User: The target is a protein from Cyanophyceae similar to Q55878, or possibly one domain of it: MQTKPLESNTTNLIKLRSSQPESLKAMIQTDLNNRLRDLESGLQKTQARLKQFETQYQWSTEQFVDLFTNDQLQHSEDFDEWLGESWMLDKIQQKIAIIKEIEFVD

The starting binder is this 124-residue nanobody: QVQLVESGGGMVQPGGSLRLSCAASGFTSEVFLMSWVRRAPGKGPEWVSTIIGRDGSKSYADSVKGRFTISRDNAKNTLYLQMNSLKPEDTALYYCTAFVIYEEGYGFHWRDYWGQGTQVTVSS

Computed backbone of the complex, before any changes:
Amino acid sequence: MQTKPLESNTTNLIKLRSSQPESLKAMIQTDLNNRLRDLESGLQKTQARLKQFETQYQWSTEQFVDLFTNDQLQHSEDFDEWLGESWMLDKIQQKIAIIKEIEFVD
Amino acid sequence: QVQLVESGGGMVQPGGSLRLSCAASGFTSEVFLMSWVRRAPGKGPEWVSTIIGRDGSKSYADSVKGRFTISRDNAKNTLYLQMNSLKPEDTALYYCTAFVIYEEGYGFHWRDYWGQGTQVTVSS
Repeated sequence: MQTKPLESNTTNLIKLRSSQPESLKAMIQTDLNNRLRDLESGLQKTQARLKQFETQYQWSTEQFVDLFTNDQLQHSEDFDEWLGESWMLDKIQQKIAIIKEIEFVD
Repeated sequence: QVQLVESGGGMVQPGGSLRLSCAASGFTSEVFLMSWVRRAPGKGPEWVSTIIGRDGSKSYADSVKGRFTISRDNAKNTLYLQMNSLKPEDTALYYCTAFVIYEEGYGFHWRDYWGQGTQVTVSS
């Protein structure tokens, strides 16, 4: 005999109270869309810079990061920047994902 | 504001040891990596060692591998360079640097910070 797992309440909800909830929702949506636009602009700049490095050195960024973090490369300012751009790419993508997953629930 | 202050330099005989310190102050953002860079008399800057802040990965110039050890004490906001088996060619002004990534509005930016250096002299 199988028993169904007890469903639990999620803690992934934020509740807001307002005397003008539709106006608040519109303001929040506008601010989120503006932030998303800015993040996507930053993403494009980071991706372009990564592609420039990949073209210059003929490695993928993944190959470069592996070599760098395993102490298989001699340092240069380019390599510091390349690693930094790869880290920034990851951070920007995480922020974009957070915004894109938002649902306004009733 | 981030400031980096090196100390621990001095005069030492060949084969000796020194431990350099770099006190960091004003950190309000994540330090992505920190490095030691040296400048010998009449030469340009030479990278010595790097530690990545996130995972503690370390790298060394071939000229110092096995003799120098980079480390960081996050509780004291201090970077260290343990230098063993010192040679005359290690004589240089040693700088601490920090590569800091910070968020501004719509993106990420970075800035390099440099200390003023501490002198290491290896001679008999």

What is the site like?

Model: It is mostly helical. Target residues Asp71, Glu77, Asp80 and Glu81 supply negative charge, Lys91 and Lys95 positive charge, and Leu39, Phe68, Leu83, Trp87, Met88 and Ile92 hydrophobic surface. All structures and binding outcomes here are computed, and none is measured. Numbering is sequential along each chain, with no antibody scheme.

User: Is the Y106G/D112R variant expected to bind less well than the start?

Model: No, far better binding is expected. The start has no reliably predicted placement, so there are no old contacts to compare. In the variant's CDR3, Arg112 forms salt bridges with target Glu77 and Asp80, while Gly106 just grazes target Asp38, Leu39 and Gly42. Reversing the charge beside an acidic patch plausibly helps, and removing tyrosine may relieve crowding, but the effects cannot be separated. This variant becomes the baseline, the best design so far.

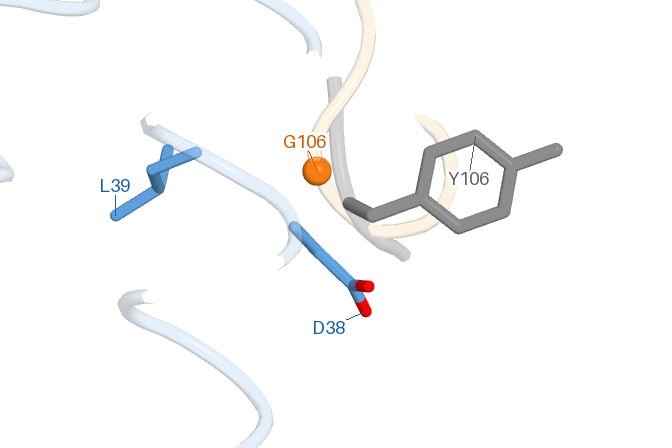
Y106G near target Asp38 and Leu39, with the old side chain gray, the new one orange and target residues blue. In every panel, a dashed line is a polar contact in that particular model; only those that persist from model to model count as bonds in the text.

User: Would R54Q, in CDR2, be predicted to bind less well than that baseline?

Model: No, it is predicted to bind about as well. Binder Arg54 rests on target Trp87, close to the like-charged Lys91. Glutamine keeps the packing, hydrogen-bonds to Trp87 and removes the repulsion, but binder Glu30 loses its salt bridge to Lys91. Gains and losses may cancel, and Arg54 stays.

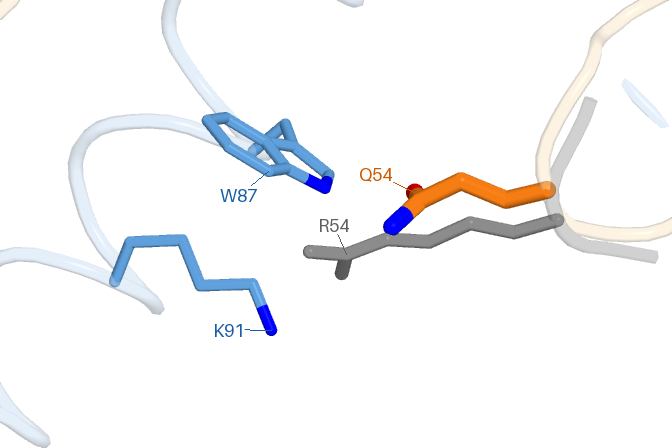
R54Q beside target Trp87 and Lys91.

User: What's the binding verdict on L33N/E103D?

Model: Unfavorable: much weaker predicted binding, so neither is kept. In CDR1, Leu33 lies against target Asp80, whereas Asn33 hydrogen-bonds to it. In CDR3, the shorter Asp103 retains Glu103's salt bridge with target Lys95 but loses the packing. Binder Ile52 also leaves target Leu83. Lost nonpolar contact may outweigh the new hydrogen bond, though either mutation could be responsible.

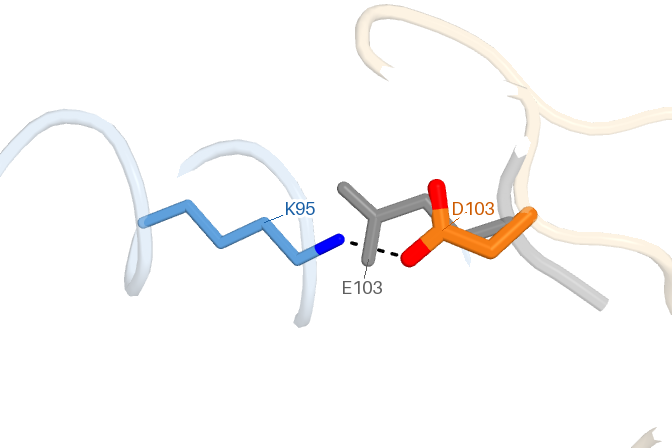
E103D beside target Lys95.

User: Characterize the effect of S59R/R112H on binding.

Model: Neutral: predicted binding is essentially unaltered, and the baseline stands. In CDR2, Ser59 touches target Asp71; arginine adds a salt bridge there, plus packing on target Phe68 and a hydrogen bond to its backbone. Meanwhile, His112 gives up Arg112's salt bridges and only brushes target Glu81. One mutation may be paying for the other.

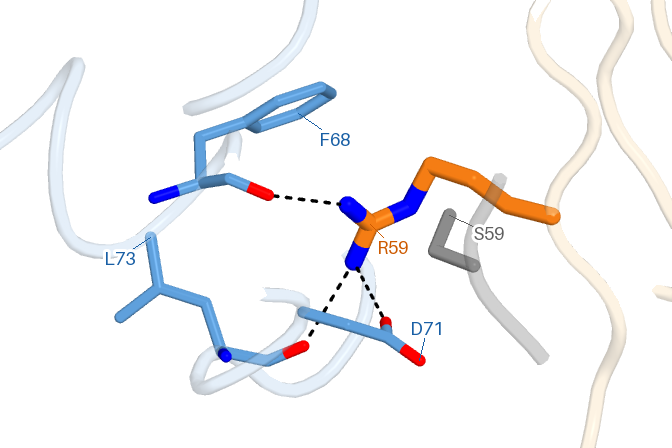
S59R with target Phe68, Asp71 and Leu73.

User: Is weaker binding expected from R54W?

Model: No, comparable binding is expected, so arginine remains. Despite its size, tryptophan hardly reaches target Trp87, where arginine packs. Binder Phe108 gains contact with Trp87, while binder Glu30 loses its salt bridge. A larger ring does not automatically mean more packing.

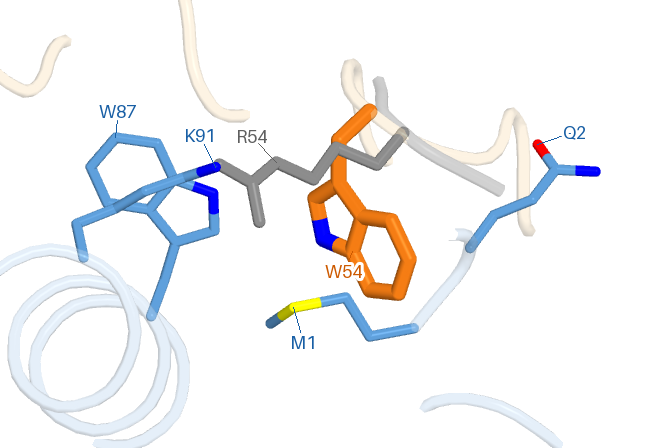
R54W with target Met1, Gln2, Trp87 and Lys91.

User: Would F32W/F99R/W110Y be predicted to bind less well than the baseline?

Model: No, about as well by prediction, and none carries forward. In CDR1, Trp32 keeps Phe32's contacts with target Leu83, Gly84 and Trp87 and adds Asp80. In CDR3, Tyr110 loses Trp110's packing on target Glu81 but hydrogen-bonds to the backbone of Gly84 and Glu85. Replacing Phe99, which lies on target Asp80 and Glu81, with arginine creates salt bridges to Glu77 and Asp80. However, binder Arg112 loses its bridge to Asp80, suggesting that the arginines compete.

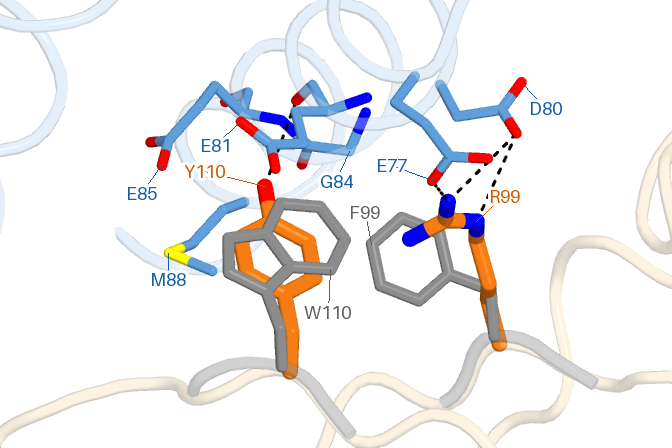
W110Y and F99R among target Glu77, Asp80, Glu81, Gly84, Glu85 and Met88.

User: What's the verdict on E30R/R112Y?

Model: Unfavorable: weaker binding is predicted, and both are dropped. In CDR1, Glu30 pairs with target Lys91, whereas Arg30 finds no lasting partner. Tyr112 replaces the salt bridges to target Glu77 and Asp80 with a hydrogen bond to Asp80. Losing complementary charge in both places probably explains the decline.

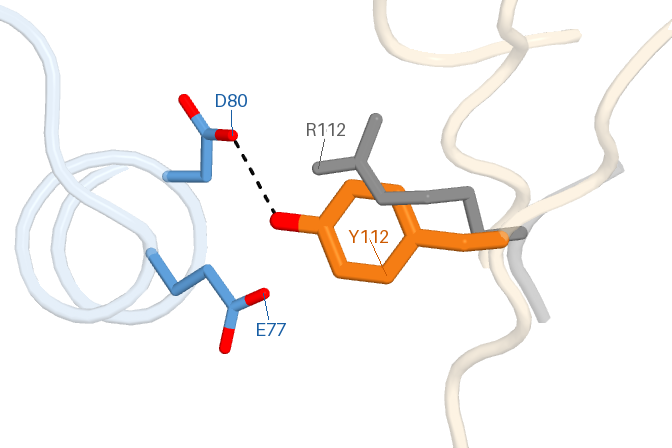
R112Y beside target Glu77 and Asp80.

User: How would you characterize S59N?

Model: Neutral: modelled binding hardly moves, so Ser59 stays. Both small polar side chains sit against target Asp71. Elsewhere, binder Phe108 gains contact with target Trp87, while target Lys91 loses both its attraction to binder Glu30 and its close approach to binder Arg54.

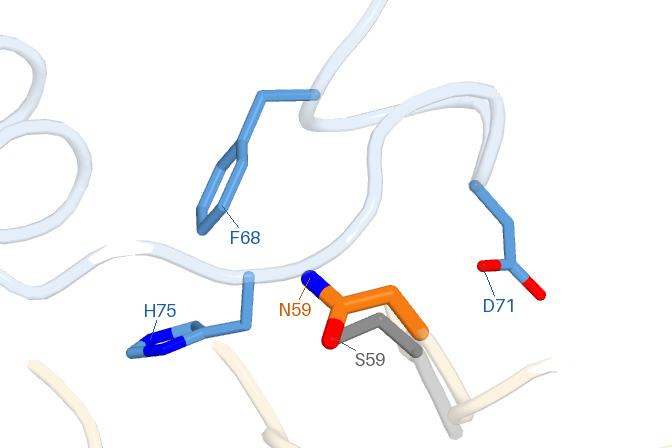
S59N with target Phe68, Asp71 and His75.

User: Is R54E/D55Q/F99R expected to bind less well?

Model: Yes, weaker binding is expected, leaving the baseline unchanged. Binder Arg54 lies on target Trp87 and binder Asp55 skims target Thr69, but neither replacement holds a steady contact. Arg99 trades phenylalanine's packing for a salt bridge to target Glu77, and binder Arg112 again loses its bridge to Asp80. The new charge pair seems too little compensation.

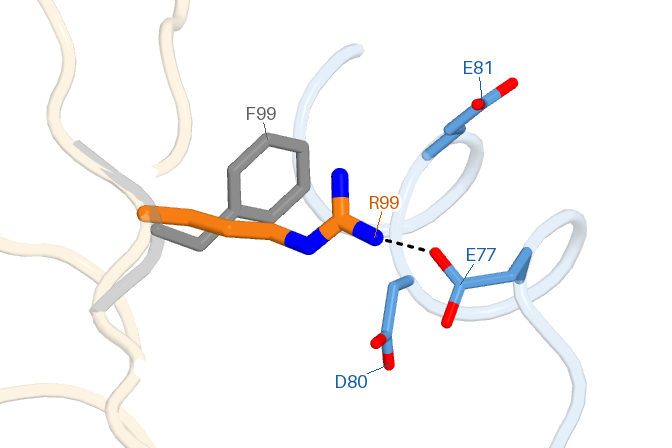
F99R beside target Glu77, Asp80 and Glu81.

User: Would F32I be predicted to bind less well than the baseline?

Model: No, it is predicted to bind better, and it becomes the baseline. Isoleucine covers the same target residues as phenylalanine: Leu83, Gly84 and Trp87. The gains appear nearby, where binder Glu30, Leu33 and Ile52 now pack against target Lys91, Phe68 and Thr69, respectively. A smaller hydrophobic side chain may let its neighbors settle closer.

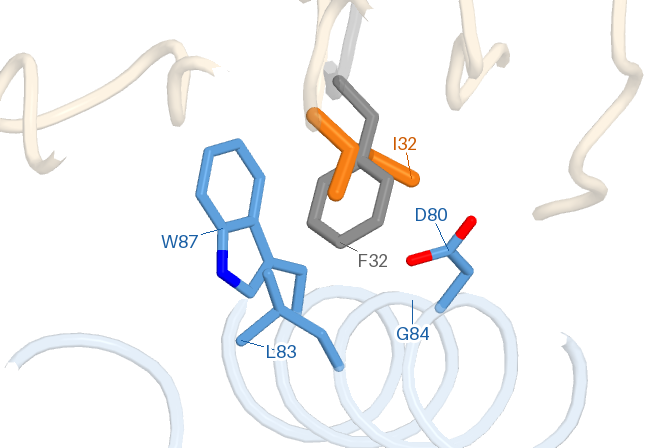
F32I with target Asp80, Leu83, Gly84 and Trp87.

User: What's the binding verdict on F99H/F108I?

Model: Unfavorable: computed binding is weaker, so both CDR3 phenylalanines stay. His99 keeps contact with target Asp80 but loses Glu81. Phe108 spans target Met88, Lys91, Ile92 and Lys95; isoleucine exchanges Met88 for Leu39. Binder Glu30 and Leu33 also lose some packing. The phenyl rings may fill these surfaces better, although this step isolates neither.

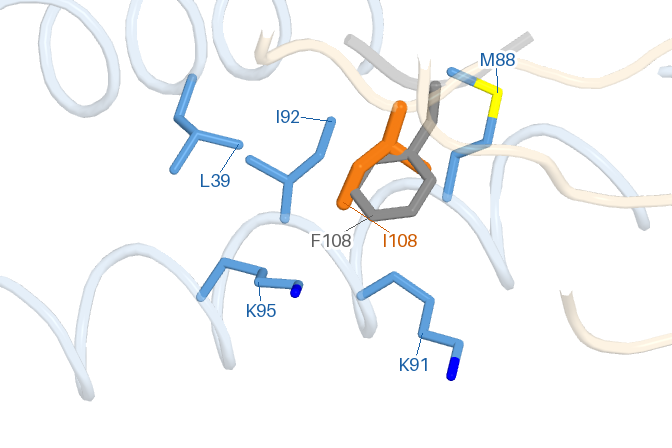
F108I among target Leu39, Met88, Lys91, Ile92 and Lys95.

User: Characterize the effect of L33V.

Model: Neutral: expected binding is about the same, and Leu33 is retained. Leucine reaches target Phe68 and Asp80, the shorter valine only Phe68. Binder Ile52 gains contact with target Trp87 as binder Glu30 loses packing on target Lys91. Position 33 apparently tolerates a smaller hydrophobic residue.

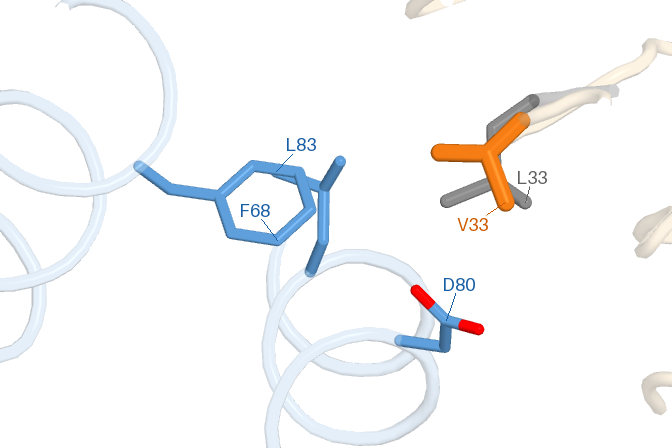
L33V with target Phe68, Asp80 and Leu83.

User: Is weaker binding expected from I101L, in CDR3?

Model: No, comparable binding is expected. Both isomers nestle against target Trp87, Met88 and Lys91, though binder Glu30 loses its packing on Lys91. The exact branching seems to matter little here, and Ile101 stays.

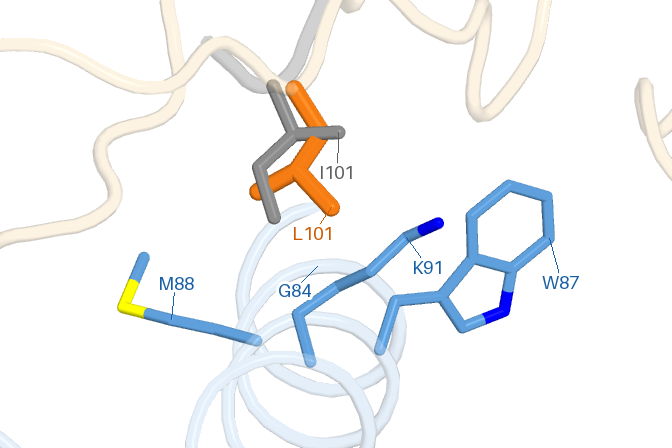
I101L among target Gly84, Trp87, Met88 and Lys91.

User: Would I32V/E103Y/W110N be predicted to bind less well than the baseline?

Model: No, it is predicted to bind better, and all three enter the baseline. Val32 preserves isoleucine's contacts. Tyr103 exchanges glutamate's salt bridge with target Lys95 for packing against Leu39 and Lys95; lysine's long hydrocarbon stem can suit an aromatic ring. Asn110 keeps tryptophan's contact with target Met88 but loses Glu81. Binder Ile52 and Ile101 gain contacts with target Trp87 and Gly84, respectively. Less bulk at 32 and 110 may allow a closer fit, but no single mutation can take the credit.

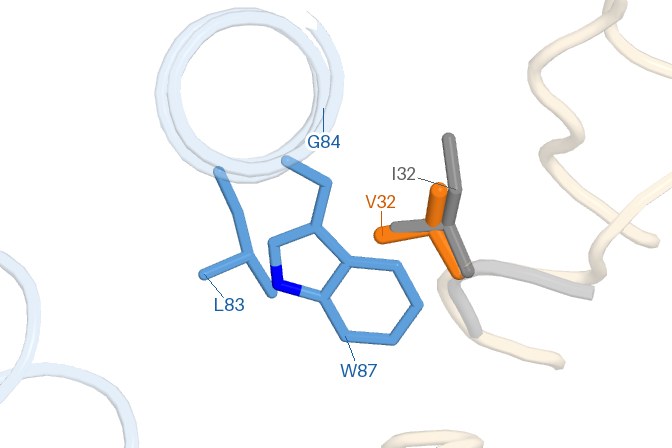
I32V beside target Leu83, Gly84 and Trp87.

User: What's the verdict on L33V/Y103E/R112Y?

Model: Indifferent: no real change is predicted, so the baseline holds. Val33 keeps leucine's contacts with target Phe68 and Asp80. Glu103 swaps tyrosine's packing for salt bridges to target Arg35 and Lys95. Tyr112 makes the opposite trade, replacing salt bridges with packing on target Glu77 and Asp80 and a hydrogen bond to Asp80. Framework Trp47 also gains a hydrogen bond to target His75. Arg112 thus appears replaceable in this combination.

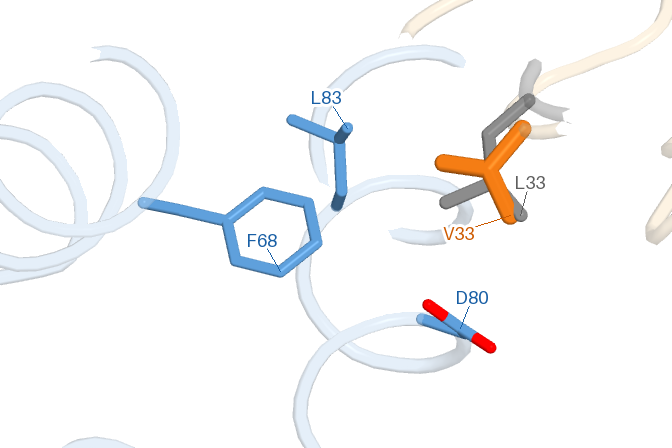
L33V near target Phe68, Asp80 and Leu83.

User: Characterize the effect of E30R/L33N/Y103W.

Model: Unfavorable: predicted binding suffers greatly, and none is kept. Glu30 lies against target Trp87 and Lys91 and pairs with the lysine, whereas Arg30 confronts it with a like charge. Asn33 replaces packing on target Phe68 and Asp80 with a hydrogen bond to Asp80. Trp103 retains target Leu39 but loses Lys95. Both steps containing L33N fall sharply, which casts suspicion on it without isolating it.

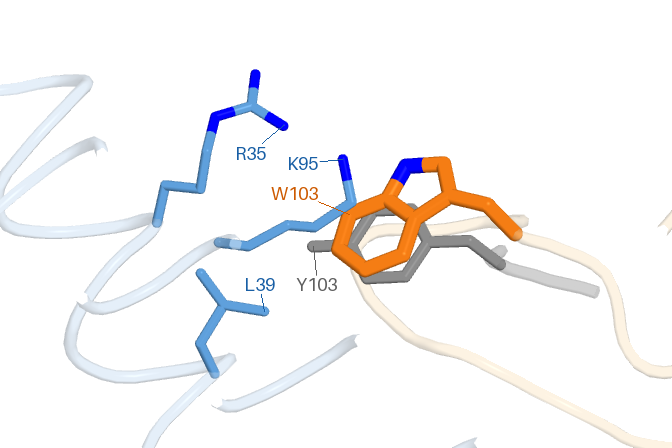
Y103W with target Arg35, Leu39 and Lys95.

User: Is V32I/F108T expected to bind less well?

Model: Yes, weaker binding is expected, so neither is adopted. Ile32 touches the same residues as valine. Thr108 keeps target Met88 and Ile92 but lacks phenylalanine's reach to Lys91 and Lys95, and binder Ile101 and Tyr103 lose packing too. The missing ring is a plausible cause, though extra bulk at 32 may contribute.

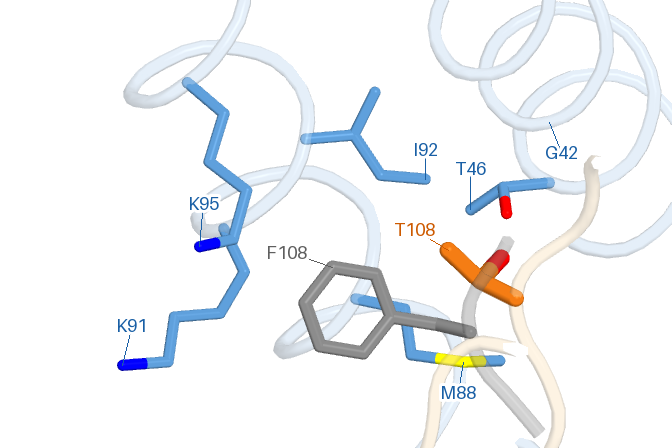
F108T among target Met88, Lys91, Ile92 and Lys95.

User: Which design comes out best overall?

Model: The one carrying F32V/E103Y/Y106G/W110N/D112R, which has a confidently modelled interface and is predicted to bind far better than the start. Its sequence is: QVQLVESGGGMVQPGGSLRLSCAASGFTSEVVLMSWVRRAPGKGPEWVSTIIGRDGSKSYADSVKGRFTISRDNAKNTLYLQMNSLKPEDTALYYCTAFVIYYEGGGFHNRRYWGQGTQVTVSS

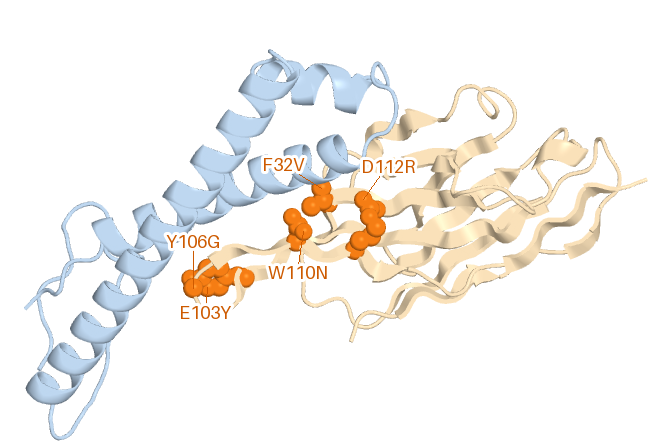
The whole final complex, with the target pale blue, the binder pale orange and side chains that differ from the start as orange spheres.

User: What does this target want from a binder?

Model: The predictions favor a hydrophobic center with complementary charges around it. Compact aliphatic residues suit that center: valine or isoleucine at binder position 32 against target Leu83, Gly84 and Trp87, leucine or valine at 33 against Phe68, and isoleucine or leucine at 101 against Trp87 and Met88. Binder Ile52 packs alongside them. Phenylalanine is favored at 108, spanning target Met88, Ile92 and the neighboring lysines. The best design also has tyrosine at 103, glycine at 106 and asparagine at 110, each supported only in combination.

Around the center, binder Arg112 meets target Glu77 and Asp80, binder Phe99 covers target Asp80 and Glu81, and binder Glu30 pairs with target Lys91. Some variants lose those salt bridges at no net predicted cost. The framework contributes too, with Trp47 on target His75 and Tyr60 and Lys65 at target Asp71. Binder positions 54 and 59 tolerate several substitutions without clear benefit.

The predictions favor avoiding phenylalanine at 32 and, on the less certain evidence of combined mutations, asparagine at 33, arginine at 30 and smaller side chains at 108. An extra arginine at 99 shows no advantage, perhaps because binder Arg112 already serves the same acidic patch.